Shaping an antibody interface on a DNA repair methyltransferase

The starting design is an antibody Fv that sits across several loops and a helix of methylated-DNA--protein-cysteine methyltransferase from an Ignavibacteria bacterium.

Target sequence: MIVNSLTHFVRTIHTPIGVLRIACTEQHIVSLDWNVVSPDEGASHHPLLLQAEHQLLEYIDGTRWAFDLPLEPKGTEFQKKVWTELVNIPAGETRTYTDIAVKVGGREKTRAVGTAIGQNPILIFIPCHRVIGRDGKLTGYAGGLHHKRWLLQHEDPMFH

Starting design: VH: QVQLVQSGAEVKKPGASVKVSCKASGYTITRQFIHWVRQAPGQRLEWMGDINLNSGYIGYNQKFKGRVTITRDTSASTAYMELSSLRSEDTAVYYCARWTNLKSISWGQGTLVTVSS VL: DIVMTQSPLSLPVTPGEPASISCRSRQSINPEDYYFPGAWYLQKPGQSPQLLIYKTSERASGVPDRFSGSGSGTDFTLKISRVEAEDVGVYYCFQILGNIRTFGGGTKLEIK

In silico complex, binder last:
Amino acid sequence: MIVNSLTHFVRTIHTPIGVLRIACTEQHIVSLDWNVVSPDEGASHHPLLLQAEHQLLEYIDGTRWAFDLPLEPKGTEFQKKVWTELVNIPAGETRTYTDIAVKVGGREKTRAVGTAIGQNPILIFIPCHRVIGRDGKLTGYAGGLHHKRWLLQHEDPMFH
Amino acid sequence: QVQLVQSGAEVKKPGASVKVSCKASGYTITRQFIHWVRQAPGQRLEWMGDINLNSGYIGYNQKFKGRVTITRDTSASTAYMELSSLRSEDTAVYYCARWTNLKSISWGQGTLVTVSS
Amino acid sequence: DIVMTQSPLSLPVTPGEPASISCRSRQSINPEDYYFPGAWYLQKPGQSPQLLIYKTSERASGVPDRFSGSGSGTDFTLKISRVEAEDVGVYYCFQILGNIRTFGGGTKLEIK
């Protein structure tokens, strides 16, 4: 969504999977998404954005499968608890929404977990795409289902 | 190039269990998933499950859940597949396999398990 | 359980002629709800399977360009533009549908 540009550094990244917008504070990545309104809207050379861009491109190329970046997503305490669990899912693995719910407070929180997952502000680096339905359905993705499919195919251990 | 070496052929009676090993040797710097696939005589290939050697995460084919146990020994770079309550239809060649960084799949040599009374 | 159907089951081909093998799900599946990377394997007599195509259309290392893959959703196709004697064997499709991984029943390619 809209990032407060008065306190953030913003960069547009051109990749084989589309144009992404990334933002950071002085010390932490705070957003990554495909919500680019204008391709010219971010050209910061802040070292953290350049580091994140480099790691993202290595991941897309298949030479990196884990990120080493400081992340600080903004959200409620419950959202942050959910997103912390997502960061622990390695590339090539998936979880169900119920799997996450059990870890953050119980099976009855599955619907609330799904909502929190959909509100992830740092796509890819917080790997919400690795959560799928019990029946294998993708259900949703803040970056669009075609991007979720690409990411899952890219990470699948039968192909990488 | 990674090589996968499996344990030798086994003959088992119905009701027994079998444990097949798969040792990965050679280089690997990325993901270390080992897949288990079987093939009964004259039949199609059948994916049984996989394991991430680094994390221990396991995916099972639902058909085998409750009878198959996949484990690992990280220090030996070895995955194991144990199939319990064996039946004659479990007679098959059991393969382990893994993706290589050269856009290909490396297969073990296969382990024939024969279940007969 | 997802059942993948290959067609044809047996494929006799004159050397130099094209061949086509299809793979599709028996179950009605909404392709917009699922992740569907497909693959093709060749198993020659007495050998382990070898990967030909992954991610529906990507050739594996060392696979000649006479092999191509295409598809959409759970329906995908392997084509061989000019069959050679070394291409004989059983071809298996492989479908991923979420956490389900399923091989097709096989297509035996033979030289006429």

H: and L: mark the antibody's heavy and light chains, and residues without a prefix belong to the target. Numbering is sequential along each chain. CDR-H2 meets Glu93 to Arg95, CDR-L1 lies along Gly136 to Leu138 and the helix bearing Arg149, and both chains enclose the target's tail, Asp156 to His160. All structures and binding changes here are computed, and none is confirmed by experiment. Each mutant is made from, and compared with, the best design so far, called the baseline.

1. L:Gly38 grazes Phe159, L:Lys55 contacts Gln153 and hydrogen-bonds to His160, and L:Arg101 forms a salt bridge with Asp156. Does changing L:Gly38 to Asp, L:Lys55 to Arg and L:Arg101 to Phe outperform the baseline? No, predicted binding is far weaker, with no reliable pose. Losing the salt bridge may contribute.

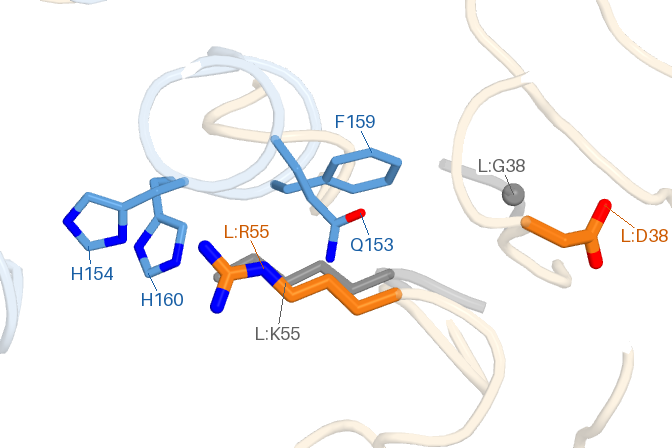
L:Lys55 to Arg and L:Gly38 to Asp are overlaid on the baseline pose near Gln153, Phe159 and His160, with old side chains gray, new ones orange and target residues blue. Only one of the repeated predictions is pictured each time, with dashes for its possible hydrogen bonds; the description keeps to bonds found in a majority of the models.

2. H:Trp99 rests against Met158, Phe159 and His160, L:Pro31 brushes Arg149, and H:Gln32 has no stable contact. What is the verdict on H:Gln32 to His, H:Trp99 to Gln and L:Pro31 to Asp? Unfavorable: modelled binding is much weaker. The placement is uncertain, so contacts cannot identify the cause.

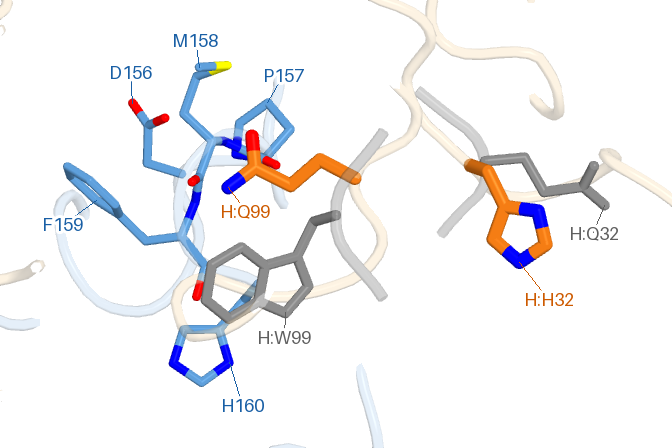
H:Trp99 to Gln and H:Gln32 to His are overlaid on the baseline pose beside Asp156 through His160.

3. H:Ser55 hydrogen-bonds to Glu93, H:Trp99 lies against the tail, and L:Asn99 has no regular partner. What follows from H:Ser55 to Leu, H:Trp99 to Thr and L:Asn99 to Ser? Predicted binding is greatly reduced, and no dependable pose emerges. Leucine lacks the hydroxyl that engages Glu93, which is one possible cost.

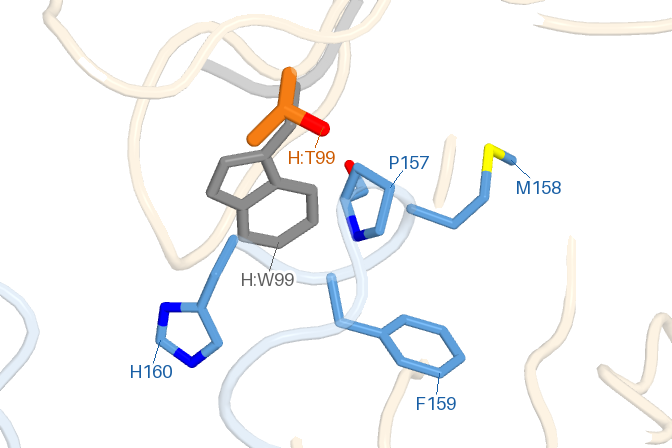
H:Trp99 to Thr is overlaid on the baseline pose beside Pro157 through His160.

4. H:Tyr57 touches Glu93 and Arg95 and hydrogen-bonds to the Thr94 backbone, while H:Trp99 and L:Lys55 both meet His160. Are H:Tyr57 to Val, H:Trp99 to Ile and L:Lys55 to Asp together enhancing, neutral or detrimental? Strongly detrimental to computed affinity, leaving the pose unresolved. The shorter side chains may fail to reach the old partners.

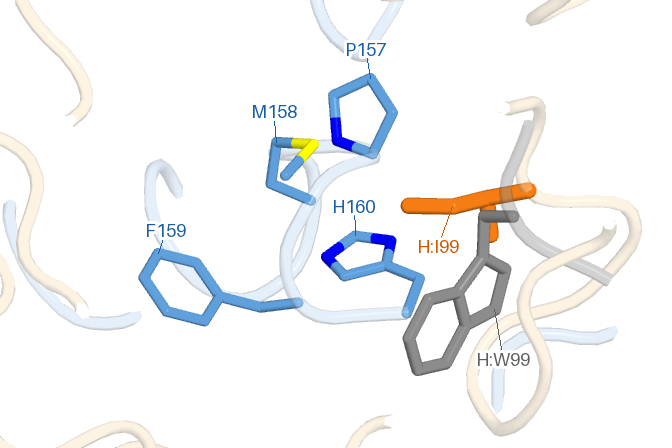
H:Trp99 to Ile is shown with Pro157 through His160.

5. H:Trp99 leans on the tail, H:Leu102 has no lasting contact, and L:Asp33 touches Lys137 and pairs backbones with Leu138. Do H:Trp99 to Gln, H:Leu102 to Pro and L:Asp33 to Glu beat the baseline? Yes, predicted binding is stronger, and all three are carried forward. H:Gln99 hydrogen-bonds to the side chain and backbone of His160, which also bonds to the H:Pro102 backbone. The longer L:Glu33 adds a salt bridge with Lys137, and L:Glu32 gains one with Arg149. These polar links plausibly explain the gain, although mutant 2 shows that H:Gln99 does not guarantee one.

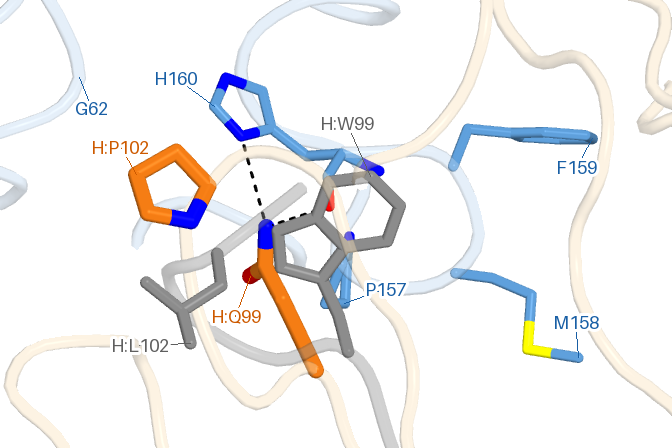
H:Trp99 to Gln and H:Leu102 to Pro appear with Gly62 and Pro157 through His160.

6. H:Arg31 meets Trp65 and the Glu155 backbone, H:Tyr57 spans Glu93 to Arg95, and framework residue L:Tyr54 flanks Phe159. What is the verdict on H:Arg31 to Leu, H:Tyr57 to Gln and L:Tyr54 to Ala? Very unfavorable: expected binding falls sharply, without a trustworthy pose. Removing two rings and a hydrogen-bond donor probably weakens several patches at once.

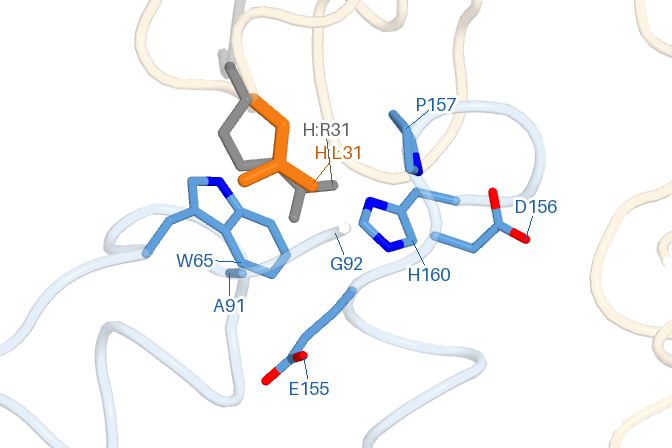
H:Arg31 to Leu is shown near Trp65, Glu155 and His160.

7. H:Gln99 and H:Pro102 hydrogen-bond to His160, and L:Tyr54 borders Phe159. What is the consequence of H:Gln99 to Leu, H:Pro102 to His and L:Tyr54 to Met? Predicted binding is reduced. H:Leu99 lies along the tail and L:Met54 still meets Phe159, but those His160 bonds and the salt bridge to Arg149 disappear. Nonpolar contact apparently does not make up for them.

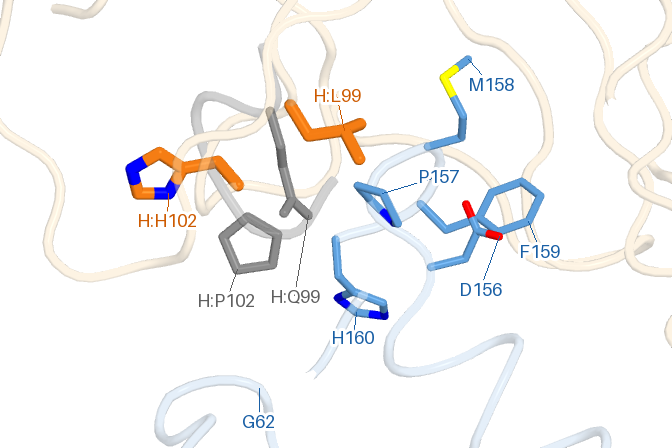
H:Gln99 to Leu and H:Pro102 to His appear with Gly62 and Asp156 through His160.

8. H:Ser104 skims His160, H:Ile105 contacts Met158, and L:Tyr34 covers Gly136 and Lys137. How should H:Ser104 to Asp, H:Ile105 to Val and L:Tyr34 to Phe be classified? As detrimental to modelled affinity. L:Phe34 keeps the ring's contacts, but the smaller H:Val105 hardly reaches Met158 and the Arg149 salt bridge is lost. Either loss could matter.

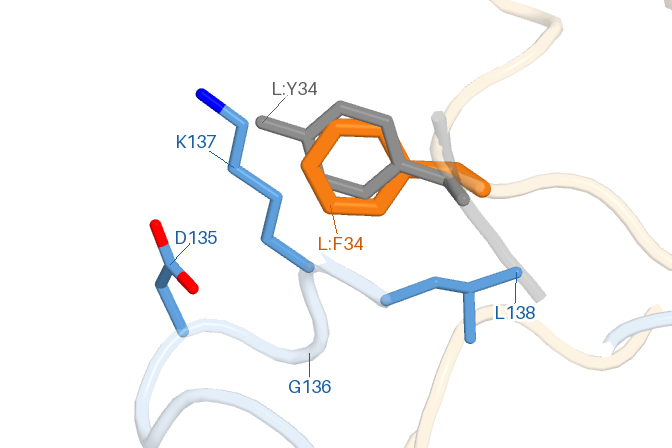
L:Tyr34 to Phe is shown with Asp135 through Leu138.

9. H:Pro102 bonds to His160, L:Tyr34 lies over Gly136 and Lys137, and L:Phe94 touches Met158 and Phe159. Do H:Pro102 to Leu, L:Tyr34 to Asn and L:Phe94 to Trp improve on the baseline? No, computed binding is far weaker and the pose is uncertain. Tryptophan may crowd the tail, while asparagine offers the loop less surface.

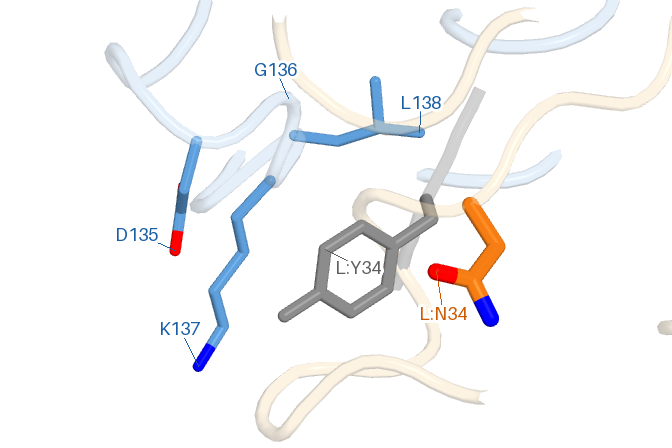
L:Tyr34 to Asn is overlaid on the baseline pose beside Asp135 through Leu138.

10. H:Tyr57 bonds to Thr94, L:Tyr34 adjoins Lys137, and L:Leu97 makes no consistent contact. What is the verdict on H:Tyr57 to Phe, L:Tyr34 to Arg and L:Leu97 to Ala? Unfavorable, with much weaker predicted binding and no settled pose. Likely costs are the missing hydroxyl near Thr94 and a positive charge beside Lys137.

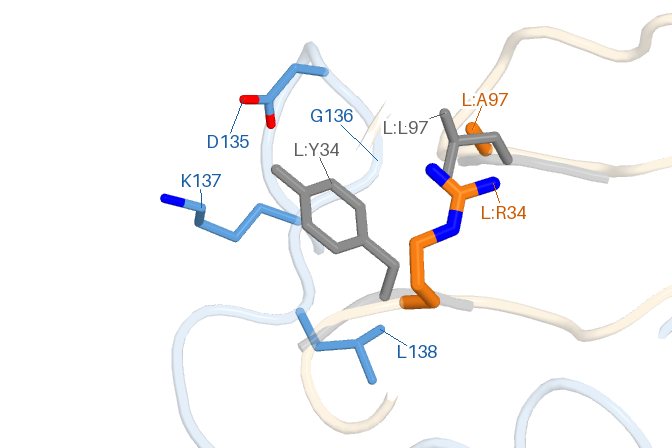
L:Tyr34 to Arg and L:Leu97 to Ala appear with Asp135 through Leu138.

11. H:Ile58 has no stable target partner, L:Tyr34 covers Gly136 and Lys137, and L:Gly38 just reaches Phe159. What results from H:Ile58 to Thr, L:Tyr34 to Gly and L:Gly38 to Tyr? Expected binding drops steeply, and the antibody cannot be placed reliably. Removing a ring at one site and adding one at another may reshape CDR-L1.

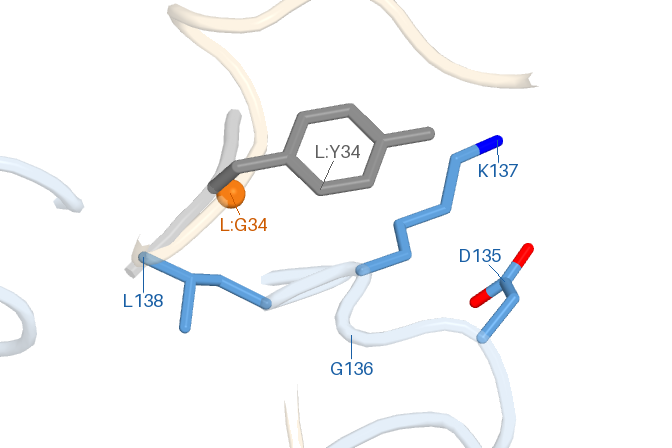
L:Tyr34 to Gly is shown with Asp135 through Leu138.

12. H:Tyr57 bonds to Thr94, H:Pro102 to His160, and L:Tyr35 to Asp156 and the Leu152 backbone. Are H:Tyr57 to Gln, H:Pro102 to Thr and L:Tyr35 to Leu enhancing, neutral or detrimental? Detrimental to predicted affinity. The pose shifts, and although H:Gln57 still touches Glu93 and L:Leu35 the helix, those hydrogen bonds vanish. New contacts with Met158 and Phe159 seem insufficient compensation.

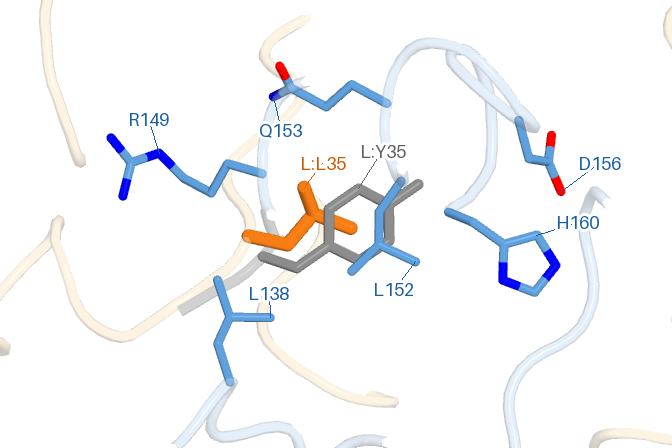
L:Tyr35 to Leu appears among Arg149, Leu152, Gln153 and Asp156.

13. H:Tyr57 spans Glu93 to Arg95, H:Pro102 bonds to His160, and H:Ser104 grazes that histidine. Do H:Tyr57 to His, H:Pro102 to Ile and H:Ser104 to Met outperform the baseline? No, modelled binding is weaker. H:His57 bonds to Arg95 instead of Thr94, and H:Ile102 contacts the tail without a hydrogen bond. H:Phe33 also loses Gly92 and Glu93, and H:His35 loses Met158, suggesting a less snugly seated heavy chain.

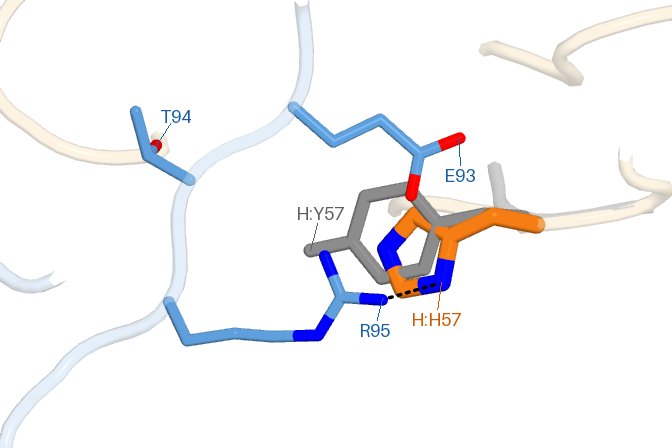
H:Tyr57 to His is shown with Glu93, Thr94 and Arg95.

14. L:Pro37 touches Gln153 and Phe159, while L:Phe36 and L:Glu58 lack steady partners. What is the verdict on L:Phe36 to Tyr, L:Pro37 to Leu and L:Glu58 to Asn? Favorable: predicted binding is far stronger, and this mutant becomes the baseline. L:Tyr36 lies against Arg149 and its backbone bonds to Gln153, L:Leu37 adds contact with Asp156, and L:Asn58 remains unengaged. The backbones of L:Tyr34 and L:Tyr35 gain bonds to Arg149 and Gly136, respectively. Replacing the rigid proline may let the loop settle closer, though no substitution is tested alone.

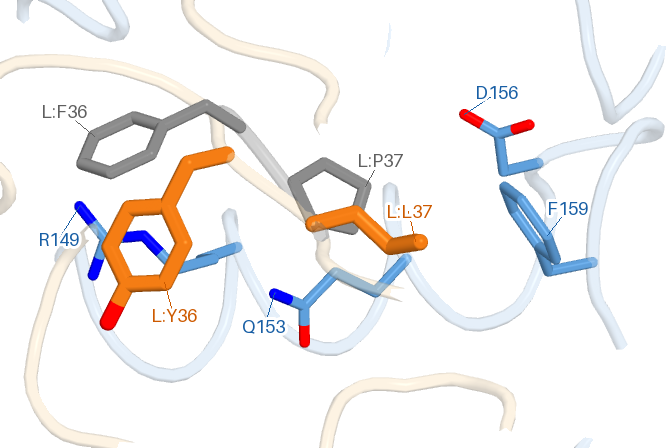
L:Pro37 to Leu and L:Phe36 to Tyr appear with Arg149, Gln153, Asp156 and Phe159.

15. L:Glu33 pairs with Lys137, L:Arg101 pairs with Asp156, and L:Tyr34 engages Asp135 to Lys137 and Arg149. What follows from L:Glu33 to Arg, L:Tyr34 to Ile and L:Arg101 to Pro? Computed binding is greatly reduced, with no credible pose. Removing both salt bridges and setting arginine against Lys137 is a likely explanation.

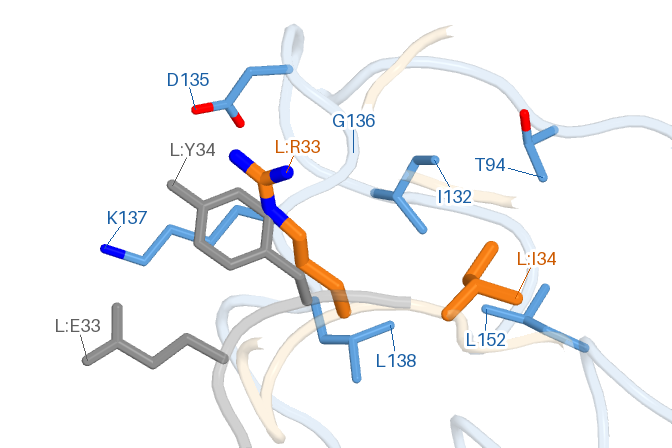
L:Tyr34 to Ile and L:Glu33 to Arg are overlaid on the baseline pose near Asp135 through Leu138.

16. L:Ile96 lightly brushes Asp156 and Phe159, while H:Gln32 and L:Asn30 make no lasting contact. How should H:Gln32 to Tyr, L:Asn30 to Asp and L:Ile96 to Val be classified? As enhancing predicted affinity, so all three join the baseline. None of the new residues steadily touches the target, and contacts do not explain the gain.

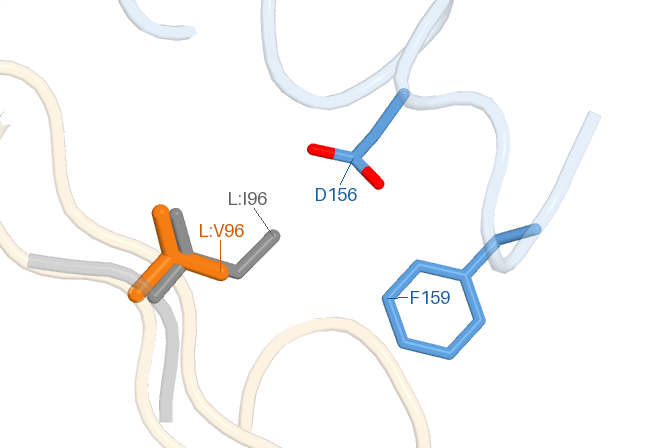
L:Ile96 to Val is shown with Asp156 and Phe159.

17. L:Glu33 forms a salt bridge with Lys137, L:Leu37 sits among Gln153, Asp156 and Phe159, and L:Lys55 touches Gln153. Do L:Glu33 to Gln, L:Leu37 to Arg and L:Lys55 to Arg beat the baseline? No, predicted binding is far weaker. L:Arg37 gains a salt bridge with Asp156 but leaves Phe159, and L:Arg55 bonds to the Gln153 backbone. Neutral L:Gln33 releases Lys137, and H:His35 loses Pro157 and Met158. The losses appear to outweigh the new bonds.

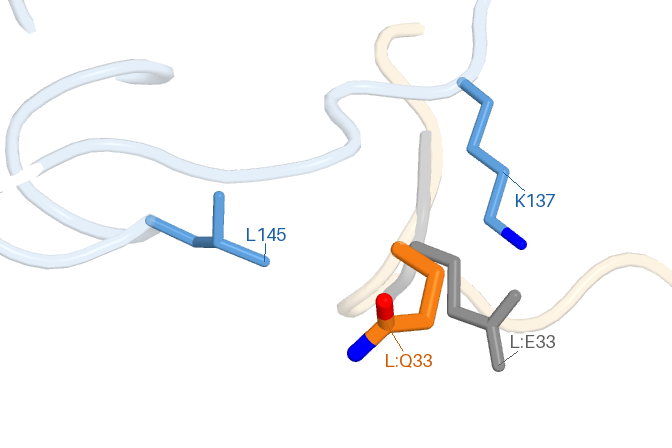
L:Glu33 to Gln is shown with Lys137 and Leu145.

The best design is mutant 16, which also carries the substitutions of mutants 5 and 14. It has a confidently modelled interface and is predicted to bind far better than the start.

Final design: VH: QVQLVQSGAEVKKPGASVKVSCKASGYTITRYFIHWVRQAPGQRLEWMGDINLNSGYIGYNQKFKGRVTITRDTSASTAYMELSSLRSEDTAVYYCARQTNPKSISWGQGTLVTVSS VL: DIVMTQSPLSLPVTPGEPASISCRSRQSIDPEEYYYLGAWYLQKPGQSPQLLIYKTSNRASGVPDRFSGSGSGTDFTLKISRVEAEDVGVYYCFQVLGNIRTFGGGTKLEIK

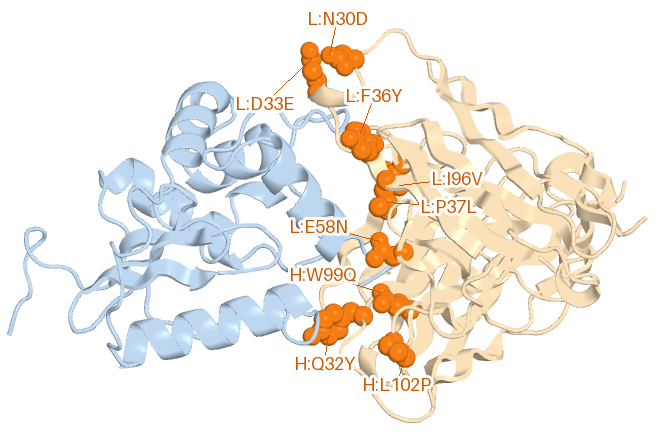
The final complex shows the target in pale blue and the antibody in pale orange, with side chains that differ from the start as orange spheres.

The predictions favor a CDR-L1 that combines negative charge with backbone hydrogen bonds. L:Glu32 and L:Glu33 face Arg149 and Lys137, L:Tyr34 through L:Tyr36 cover the neighboring loop and helix, and L:Leu37 reaches Phe159. The target's tail suits mixed chemistry: rings such as H:His35, L:Tyr54 and L:Phe94 around Pro157 to Phe159, positive L:Arg101 at Asp156, and polar H:Gln99 at His160. At Glu93 to Arg95, the models favor hydrogen bonds from H:Asn52, H:Ser55 and H:Tyr57, with the ring of H:Phe33 alongside.

They disfavor positive charge near Lys137, broken salt bridges, and trading hydrogen bonds for nonpolar contact. Every mutant replacing H:Tyr57, H:Pro102, L:Tyr34, L:Lys55 or L:Arg101 fares worse, but substitutions always come in groups, so the importance of each position remains an inference.